Q: What chemical problem does this site on PurS, the phosphoribosylformylglycinamidine synthase subunit from Synechococcales, pose for a 93-residue minibinder?

The target is: MPRYQARVLVHLRPSVLDPAGEAARAAASRLGVEGVERLRIGKAVELEVEASDEAEARRNLELLSDRLLANPVIENWTLELTQS

The starting binder is: MTQKEADELYEKGKKEYGFSLIGASILYQAGAVVILAEKLLGVKFSDEVNKKVIDFAMDIVLKNKDDDDYLMNVDLSIRIGIFLFLLEEKEKQ

Co-folded model of the target and the binder:
Amino acid sequence: MPRYQARVLVHLRPSVLDPAGEAARAAASRLGVEGVERLRIGKAVELEVEASDEAEARRNLELLSDRLLANPVIENWTLELTQS
Amino acid sequence: MTQKEADELYEKGKKEYGFSLIGASILYQAGAVVILAEKLLGVKFSDEVNKKVIDFAMDIVLKNKDDDDYLMNVDLSIRIGIFLFLLEEKEKQ
């Protein structure tokens, strides 16, 4: 079976408050790093899968992303998929 | 578990318990993980297994109802824990 490498980037939706991101932004200012206007913290999930073709890999990874890796009520996700 | 049942869990959290967005979404996601597990494992879990999953999520959200930062931090861990529990339940069948 073909093998695929994938990266799922999971971020809070823009409308959802990110207290950790705001705390990090404030800390950056205190460290003297100026000009950080918006800081959002997310998750990167990297994985490898076997599938009969790219379309199947994508369907399975989208299901996994939408139902397990991300909480779609508060988070968006994007999927990068490449054949190994 | 059906998508309609999972949607009803969200509404229950919001309307009956007054849960925040993250709290109600954790309850919804407990149902969504059962749907995922049933699809990936090719099984249907009993109403008793579904109830255990939902009660587990409900208990955590109730105990931490006013702590959205905590709930956001454990959200993925709750889903992973549920999925691992369901894997064990499938193996018992």
């Amino acid at each position: 079976m073909p093998r695929y490498q994938a990266r799922v980037l999971v971020h809070l939706r823009p409308s959802v408050l990110d207290p950790a991101g705001e705390a990090a932004r404030a800390a950056a200012s205190r460290l003297g790093v100026e000009g950080v206007e918006r800081l959002r913290i997310g998750k990167a999930v990297e994985l490898e899968v076997e599938a009969s073709d790219e379309a199947e890999a994508r369907r399975n990874l989208e299901l996994l992303s939408d139902r397990l890796l991300a909480n779609p009520v508060i988070e968006n996700w994007t999927l990068e998929l490449t054949q190994s | 578990m059906t998508q309609k049942e999972a949607d009803e869990l969200y509404e229950k959290g919001k309307k009956e318990y007054g849960f925040s967005l993250i709290g109600a979404s954790i309850l919804y996601q407990a149902g969504a993980v059962v749907i995922l597990a049933e699809k990936l494992l090719g099984v249907k879990f009993s109403d008793e297994v579904n109830k255990k999953v939902i009660d587990f999520a409900m208990d955590i959200v109730l105990k931490n109802k006013d702590d959205d930062d905590y709930l956001m931090n454990v959200d993925l861990s709750i889903r992973i824990g549920i999925f691992l529990f369901l894997l064990e339940e499938k193996e018992k069948q």

A: The site mixes hydrophobic side chains, such as the target's Leu12, Leu63, Val73 and Ile74, with its polar Asn71 and charged Lys43, Arg67 and Glu75. A binder has to cover greasy surface while compensating any polar groups it takes out of water. All structures and binding outcomes here are computed, not measured.

Q: What does Leu21→Phe do in the binder's helix 2?

A: Predicted binding is essentially unchanged, so the start remains the running best. Leucine rests against the target's Val73 and Ile74, while phenylalanine keeps Ile74 and trades Val73 for Val16, apparently an even exchange.

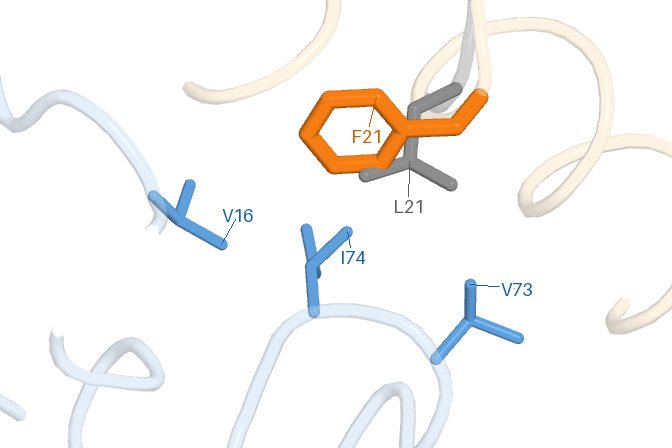
Leu21→Phe is shown with the old side chain gray, the new one orange, and target Val16, Val73 and Ile74 blue. Each close-up shows one of several predicted models, with close polar atoms joined by dashes; the text follows the consensus of the predictions, so the two can differ.

Q: And Asp69→Glu + Met72→Leu, in helix 4?

A: The pair is predicted to boost binding and becomes the running best. Binder positions 69 and 72 still meet the target's Pro19 and Leu12, respectively, and binder Ile22 gains contact with target Val16. The fit may be snugger, but neither mutation can be credited alone.

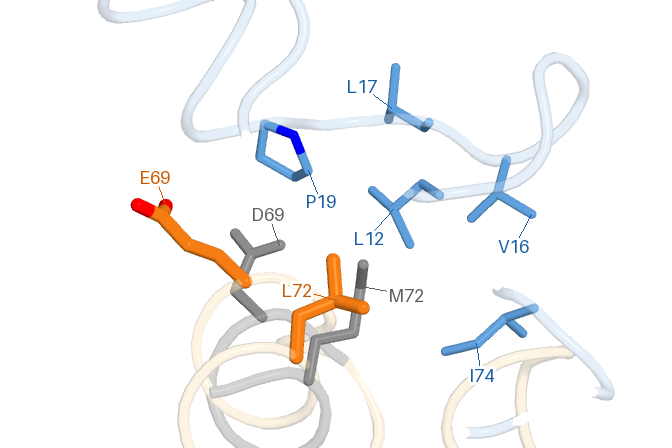
Asp69→Glu + Met72→Leu appear with target Leu12, Val16 and Pro19.

Q: How does Gln29→Arg + Asp75→Thr fare?

A: It is predicted to diminish binding sharply and is dropped. Binder Gln29 and Asp75 both touch the target's Asn71, the aspartate through a hydrogen bond. The variant has no reliable bound arrangement, so disruption around that asparagine is only an inference.

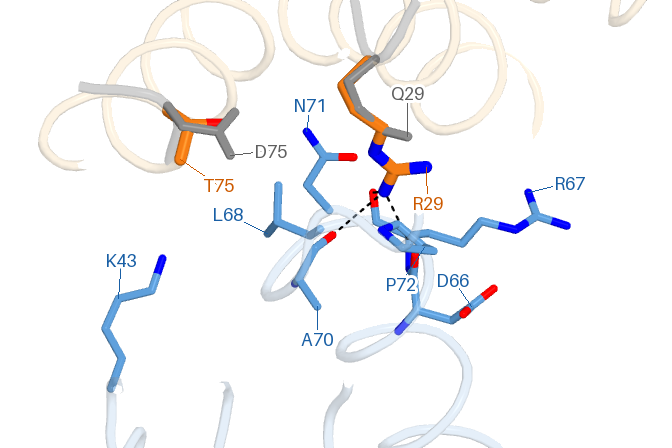
Gln29→Arg + Asp75→Thr are drawn with target Lys43, Arg67 and Asn71.

Q: What about Leu72→Phe?

A: Modelled binding is greatly diminished, so leucine stays. It lies against the target's Leu12, where a rigid ring may not fit, though the variant's placement is too uncertain to show a clash.

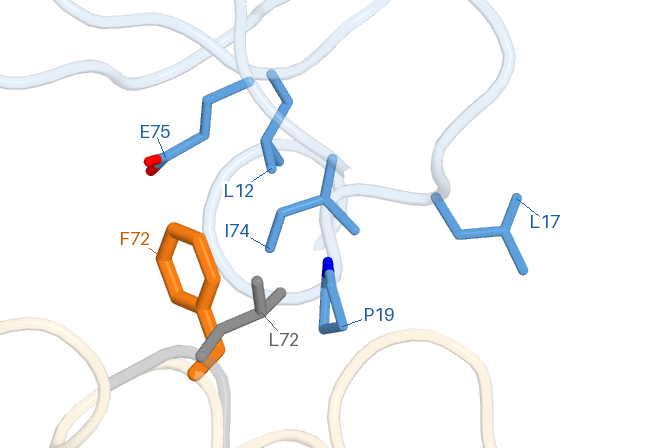
Leu72→Phe is shown near target Leu12, Leu17 and Ile74.

Q: What follows from reversing a charge in helix 4 with Arg79→Glu?

A: This is predicted to diminish binding severely and is discarded. Arginine contacts the target's Leu68 and Asn71 and donates a hydrogen bond to the Leu68 backbone. No dependable complex emerges with glutamate, whose negative charge plausibly sits poorly beside backbone carbonyl oxygens.

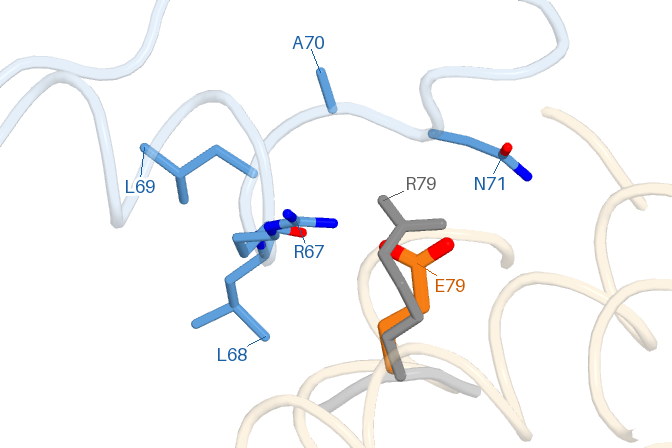
Arg79→Glu appears beside target Leu68, Leu69 and Asn71.

Q: And Gln29→Lys on its own?

A: Binding is predicted to diminish steeply, and glutamine stays. It lies against the target's Asn71, whereas the lysine variant cannot be placed with confidence. Together with the arginine variant, this suggests that long, positive side chains suit this spot poorly, perhaps because target Arg67 is nearby.

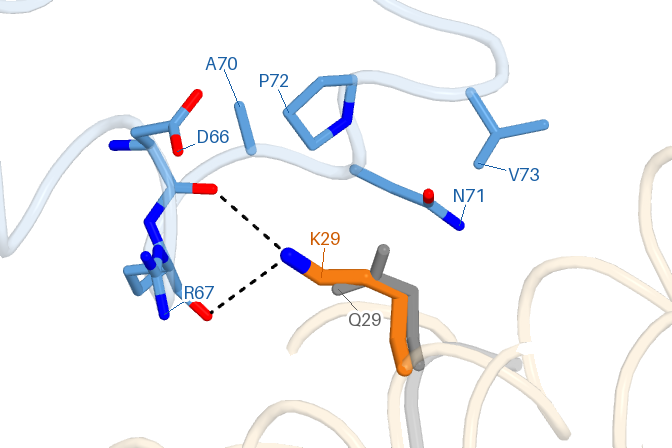
Gln29→Lys is drawn with target Arg67, Asn71 and Pro72.

Q: What happens with Leu21→Trp?

A: The prediction is for much diminished binding, so the running best stands. Leucine touches the target's Ile74, but tryptophan's contacts are uncertain. Since phenylalanine is tolerated, the larger double ring may exceed the available room.

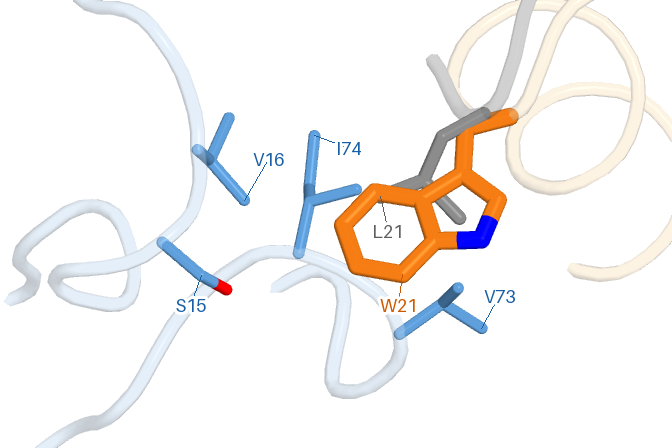
Leu21→Trp is shown with target Val16, Val73 and Ile74.

Q: How about Arg79→Met?

A: It is predicted to boost binding and is carried forward. Methionine gives up arginine's backbone hydrogen bond and only grazes target Leu68, but it removes a positive charge near target Lys43, which may help in this setting. Elsewhere, binder Gln3 gains a hydrogen bond to target Arg67, the binder's Ser25 backbone gains one to target Asn71, and binder Tyr28 meets target Pro72. These may outweigh the lost packing of binder Ile22 and Asp75 against target Val16 and Asn71.

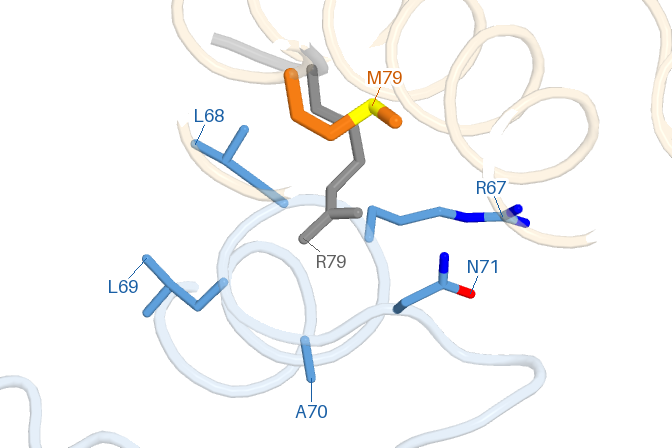
Arg79→Met appears with target Leu68, Leu69 and Asn71.

Q: What does Leu36→Phe do, further along helix 2?

A: Predicted binding gets a boost, making this the running best. Both side chains lie against the target's Leu63 and Arg67, but the ring probably covers them more fully. The gain comes despite lost hydrogen bonds from binder Gln3 to target Arg67, and from binder Gln29 to the target backbone at Arg67 and Leu68.

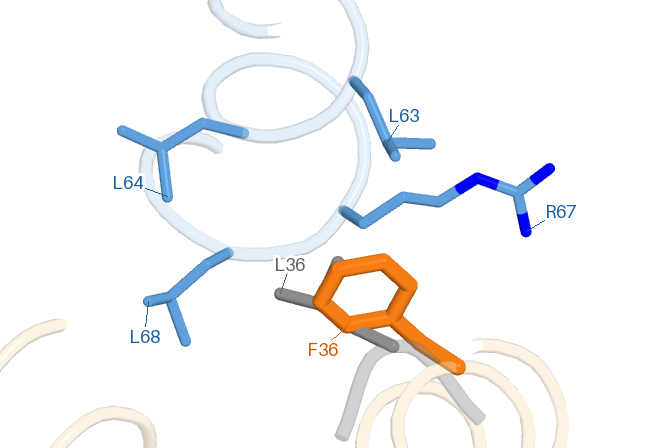
Leu36→Phe is drawn beside target Leu63 and Arg67.

Q: And Phe36→Val?

A: That is predicted to diminish binding, so phenylalanine stays. Valine still reaches target Leu63 and Arg67, and binder Gln29 regains its bonds to the target backbone, but binder Leu76 loses touch with target Leu69. Hydrophobic bulk at position 36 seems to matter more than those bonds.

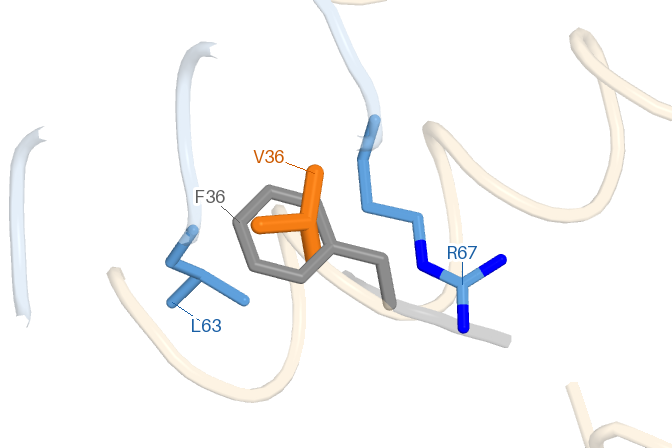
Phe36→Val is shown beside target Leu63 and Arg67.

Q: What comes of Gln29→Lys + Leu72→Gln + Met79→Arg?

A: Computed binding is greatly diminished, and the variant, which lacks a credible bound structure, is set aside. In the running best, Gln29 hydrogen-bonds to the target's Asn71 and Ala70 backbone, Leu72 covers target Leu12, and Met79 brushes target Leu68. Lysine is a suspect, given its result alone, but the effects cannot be separated.

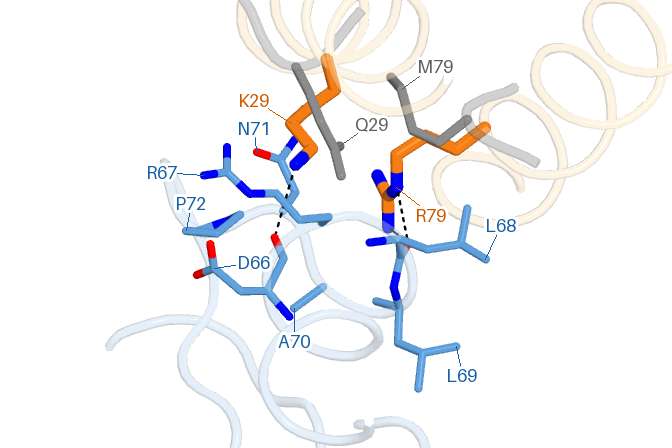
Gln29→Lys + Met79→Arg appear with target Leu68, Ala70 and Asn71.

Q: And Val33→Gln + Leu72→Met + Met79→Val?

A: These are also predicted to diminish binding heavily, and none is kept. Binder Val33 skims target Arg67 and Leu68, near Met79, while binder Leu72 meets target Leu12. The new contacts are uncertain. Since the starting binder accommodates Met72, polar Gln33 or branched Val79 may be responsible, though neither is isolated.

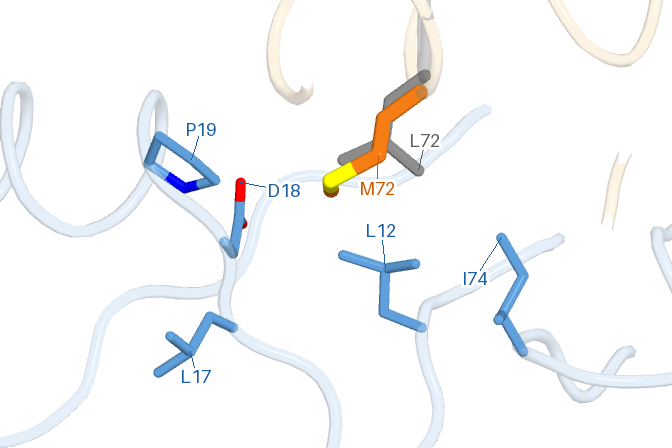
Leu72→Met is shown near target Leu12 and Pro19, with the variant laid onto the earlier design's pose.

Q: What about Lys39→Glu, in helix 2?

A: A boost in binding is predicted, and the mutation joins the running best. Lysine has no lasting target contact, whereas glutamate forms a salt bridge with the target's Arg67, the likely source of the gain. Binder Gln29 also recovers its hydrogen bond to the target's Leu68 backbone.

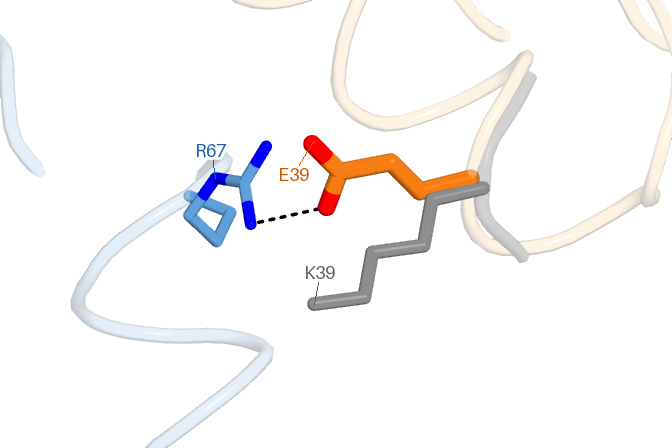
Lys39→Glu is drawn with target Arg67.

Q: How does Gln29→Ser + Gly42→Asn + Met79→Arg fare?

A: Together they are predicted to boost binding, and all are carried forward. Serine gives up glutamine's hydrogen bonds and only brushes target Asn71 and Pro72, while Asn42, in a binder loop, makes no persistent contact. Binder Arg79 now hydrogen-bonds to the target backbone at Leu68 and Leu69, and both it and binder Asp75 press against target Asn71. A smaller residue 29 may let arginine settle better, but no variant isolates that effect.

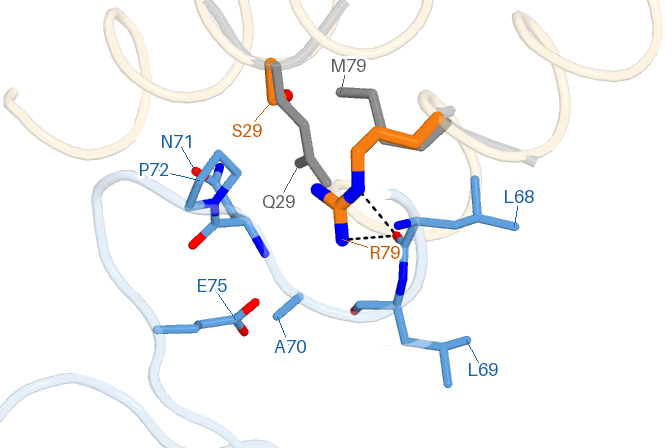
Gln29→Ser + Met79→Arg appear with target Leu68, Leu69, Asn71 and Pro72.

Q: What does Lys14→Ile + Ser25→Ala do?

A: Predicted binding holds level, so neither is adopted. Position 14, in the binder's helix 1, stays off the interface. Serine hydrogen-bonds to target Asn71 and touches Val73; alanine bonds to that asparagine through its backbone and adds target Ile74. Binder Ser29 also gains a bond to target Asn71, perhaps offsetting the lost hydroxyl.

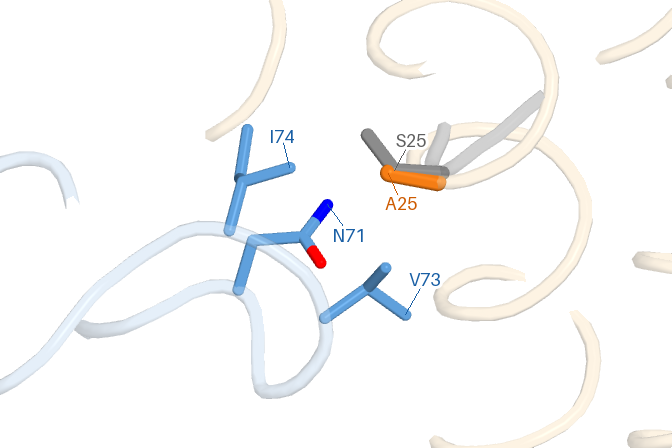
Ser25→Ala is shown with target Asn71, Val73 and Ile74.

Q: And Val34→Met + Ala57→Val, in helices 2 and 3?

A: No real change in binding is predicted, and the running best stands. Neither position engages the target consistently before or after, which probably explains it.

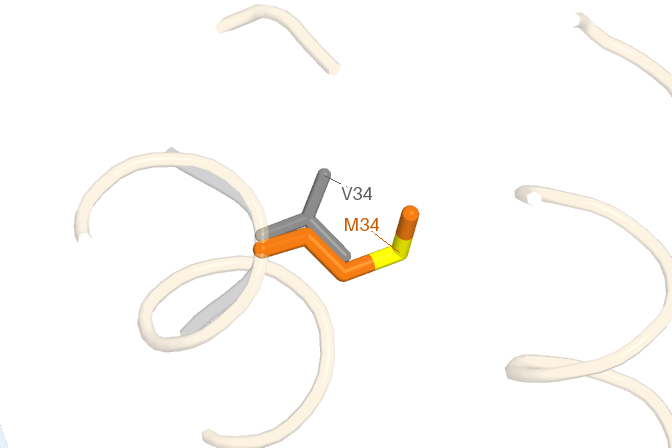
Val34→Met is shown with no target residue close enough to draw.

Q: What about Leu21→Met + Glu69→Trp?

A: Modelled binding stays about the same, and the pair is not kept. Methionine retains leucine's contact with target Ile74 but loses Val16. Glutamate touches the target's Ala20, while tryptophan spreads across its Pro19, Ala20 and Ala23. A loss and a gain may cancel, or both may matter little.

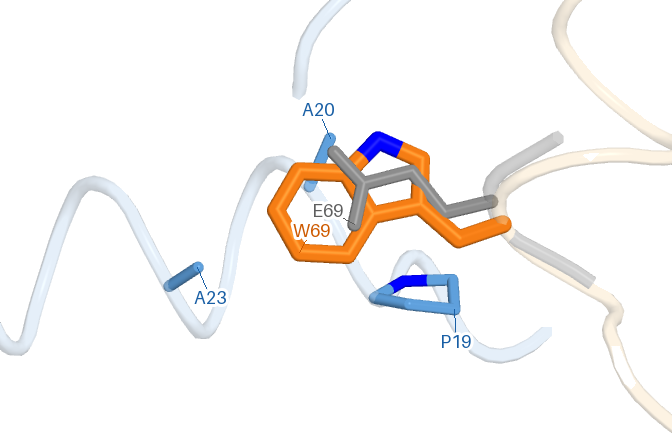
Glu69→Trp is drawn with target Pro19, Ala20 and Ala23.

Q: Which design ranks best overall?

A: The one carrying Gln29→Ser + Leu36→Phe + Lys39→Glu + Gly42→Asn + Asp69→Glu + Met72→Leu. It is predicted to bind far better than the start, with a confidently modelled interface.

Its sequence is: MTQKEADELYEKGKKEYGFSLIGASILYSAGAVVIFAEELLNVKFSDEVNKKVIDFAMDIVLKNKDDDEYLLNVDLSIRIGIFLFLLEEKEKQ

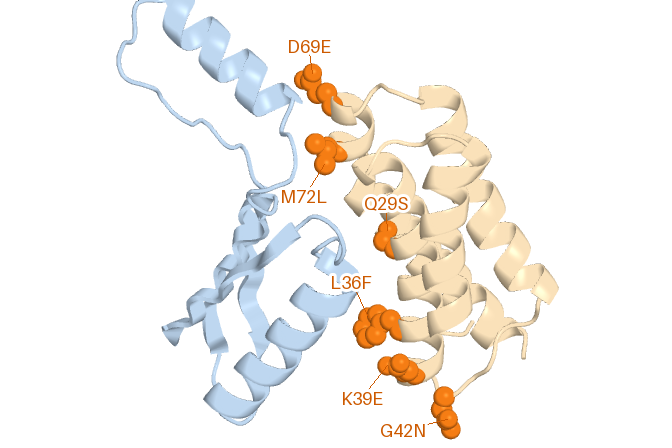
The whole final complex shows the target in pale blue and the binder in pale orange, with side chains that differ from the start as orange spheres.

Q: So what does this target want from a binder?

A: The predictions favor hydrophobic contacts from helices 2 and 4 around a hydrogen-bonded center. On helix 2, Leu21 and Ile22 cover the target's Val16 and Ile74 patch, and Tyr28 covers its Pro72 and Val73. An aromatic ring at binder position 36 suits target Leu63 and Arg67, and an acid at 39 pairs with that arginine. On helix 4, Leu72 meets target Leu12, Leu76 meets target Lys43 and Leu69, and position 69 appears permissive.

At the center, binder Ser25 and Asp75 hydrogen-bond to target Asn71, though alanine at 25 seems tolerated. Binder positions 29 and 79 are best considered together: methionine is favored at 79 alongside Gln29, while the best design pairs Arg79 with small Ser29.

The predictions disfavor tryptophan at binder position 21, phenylalanine at 72, valine at 36, glutamate at 79, and lysine, possibly also arginine, at 29.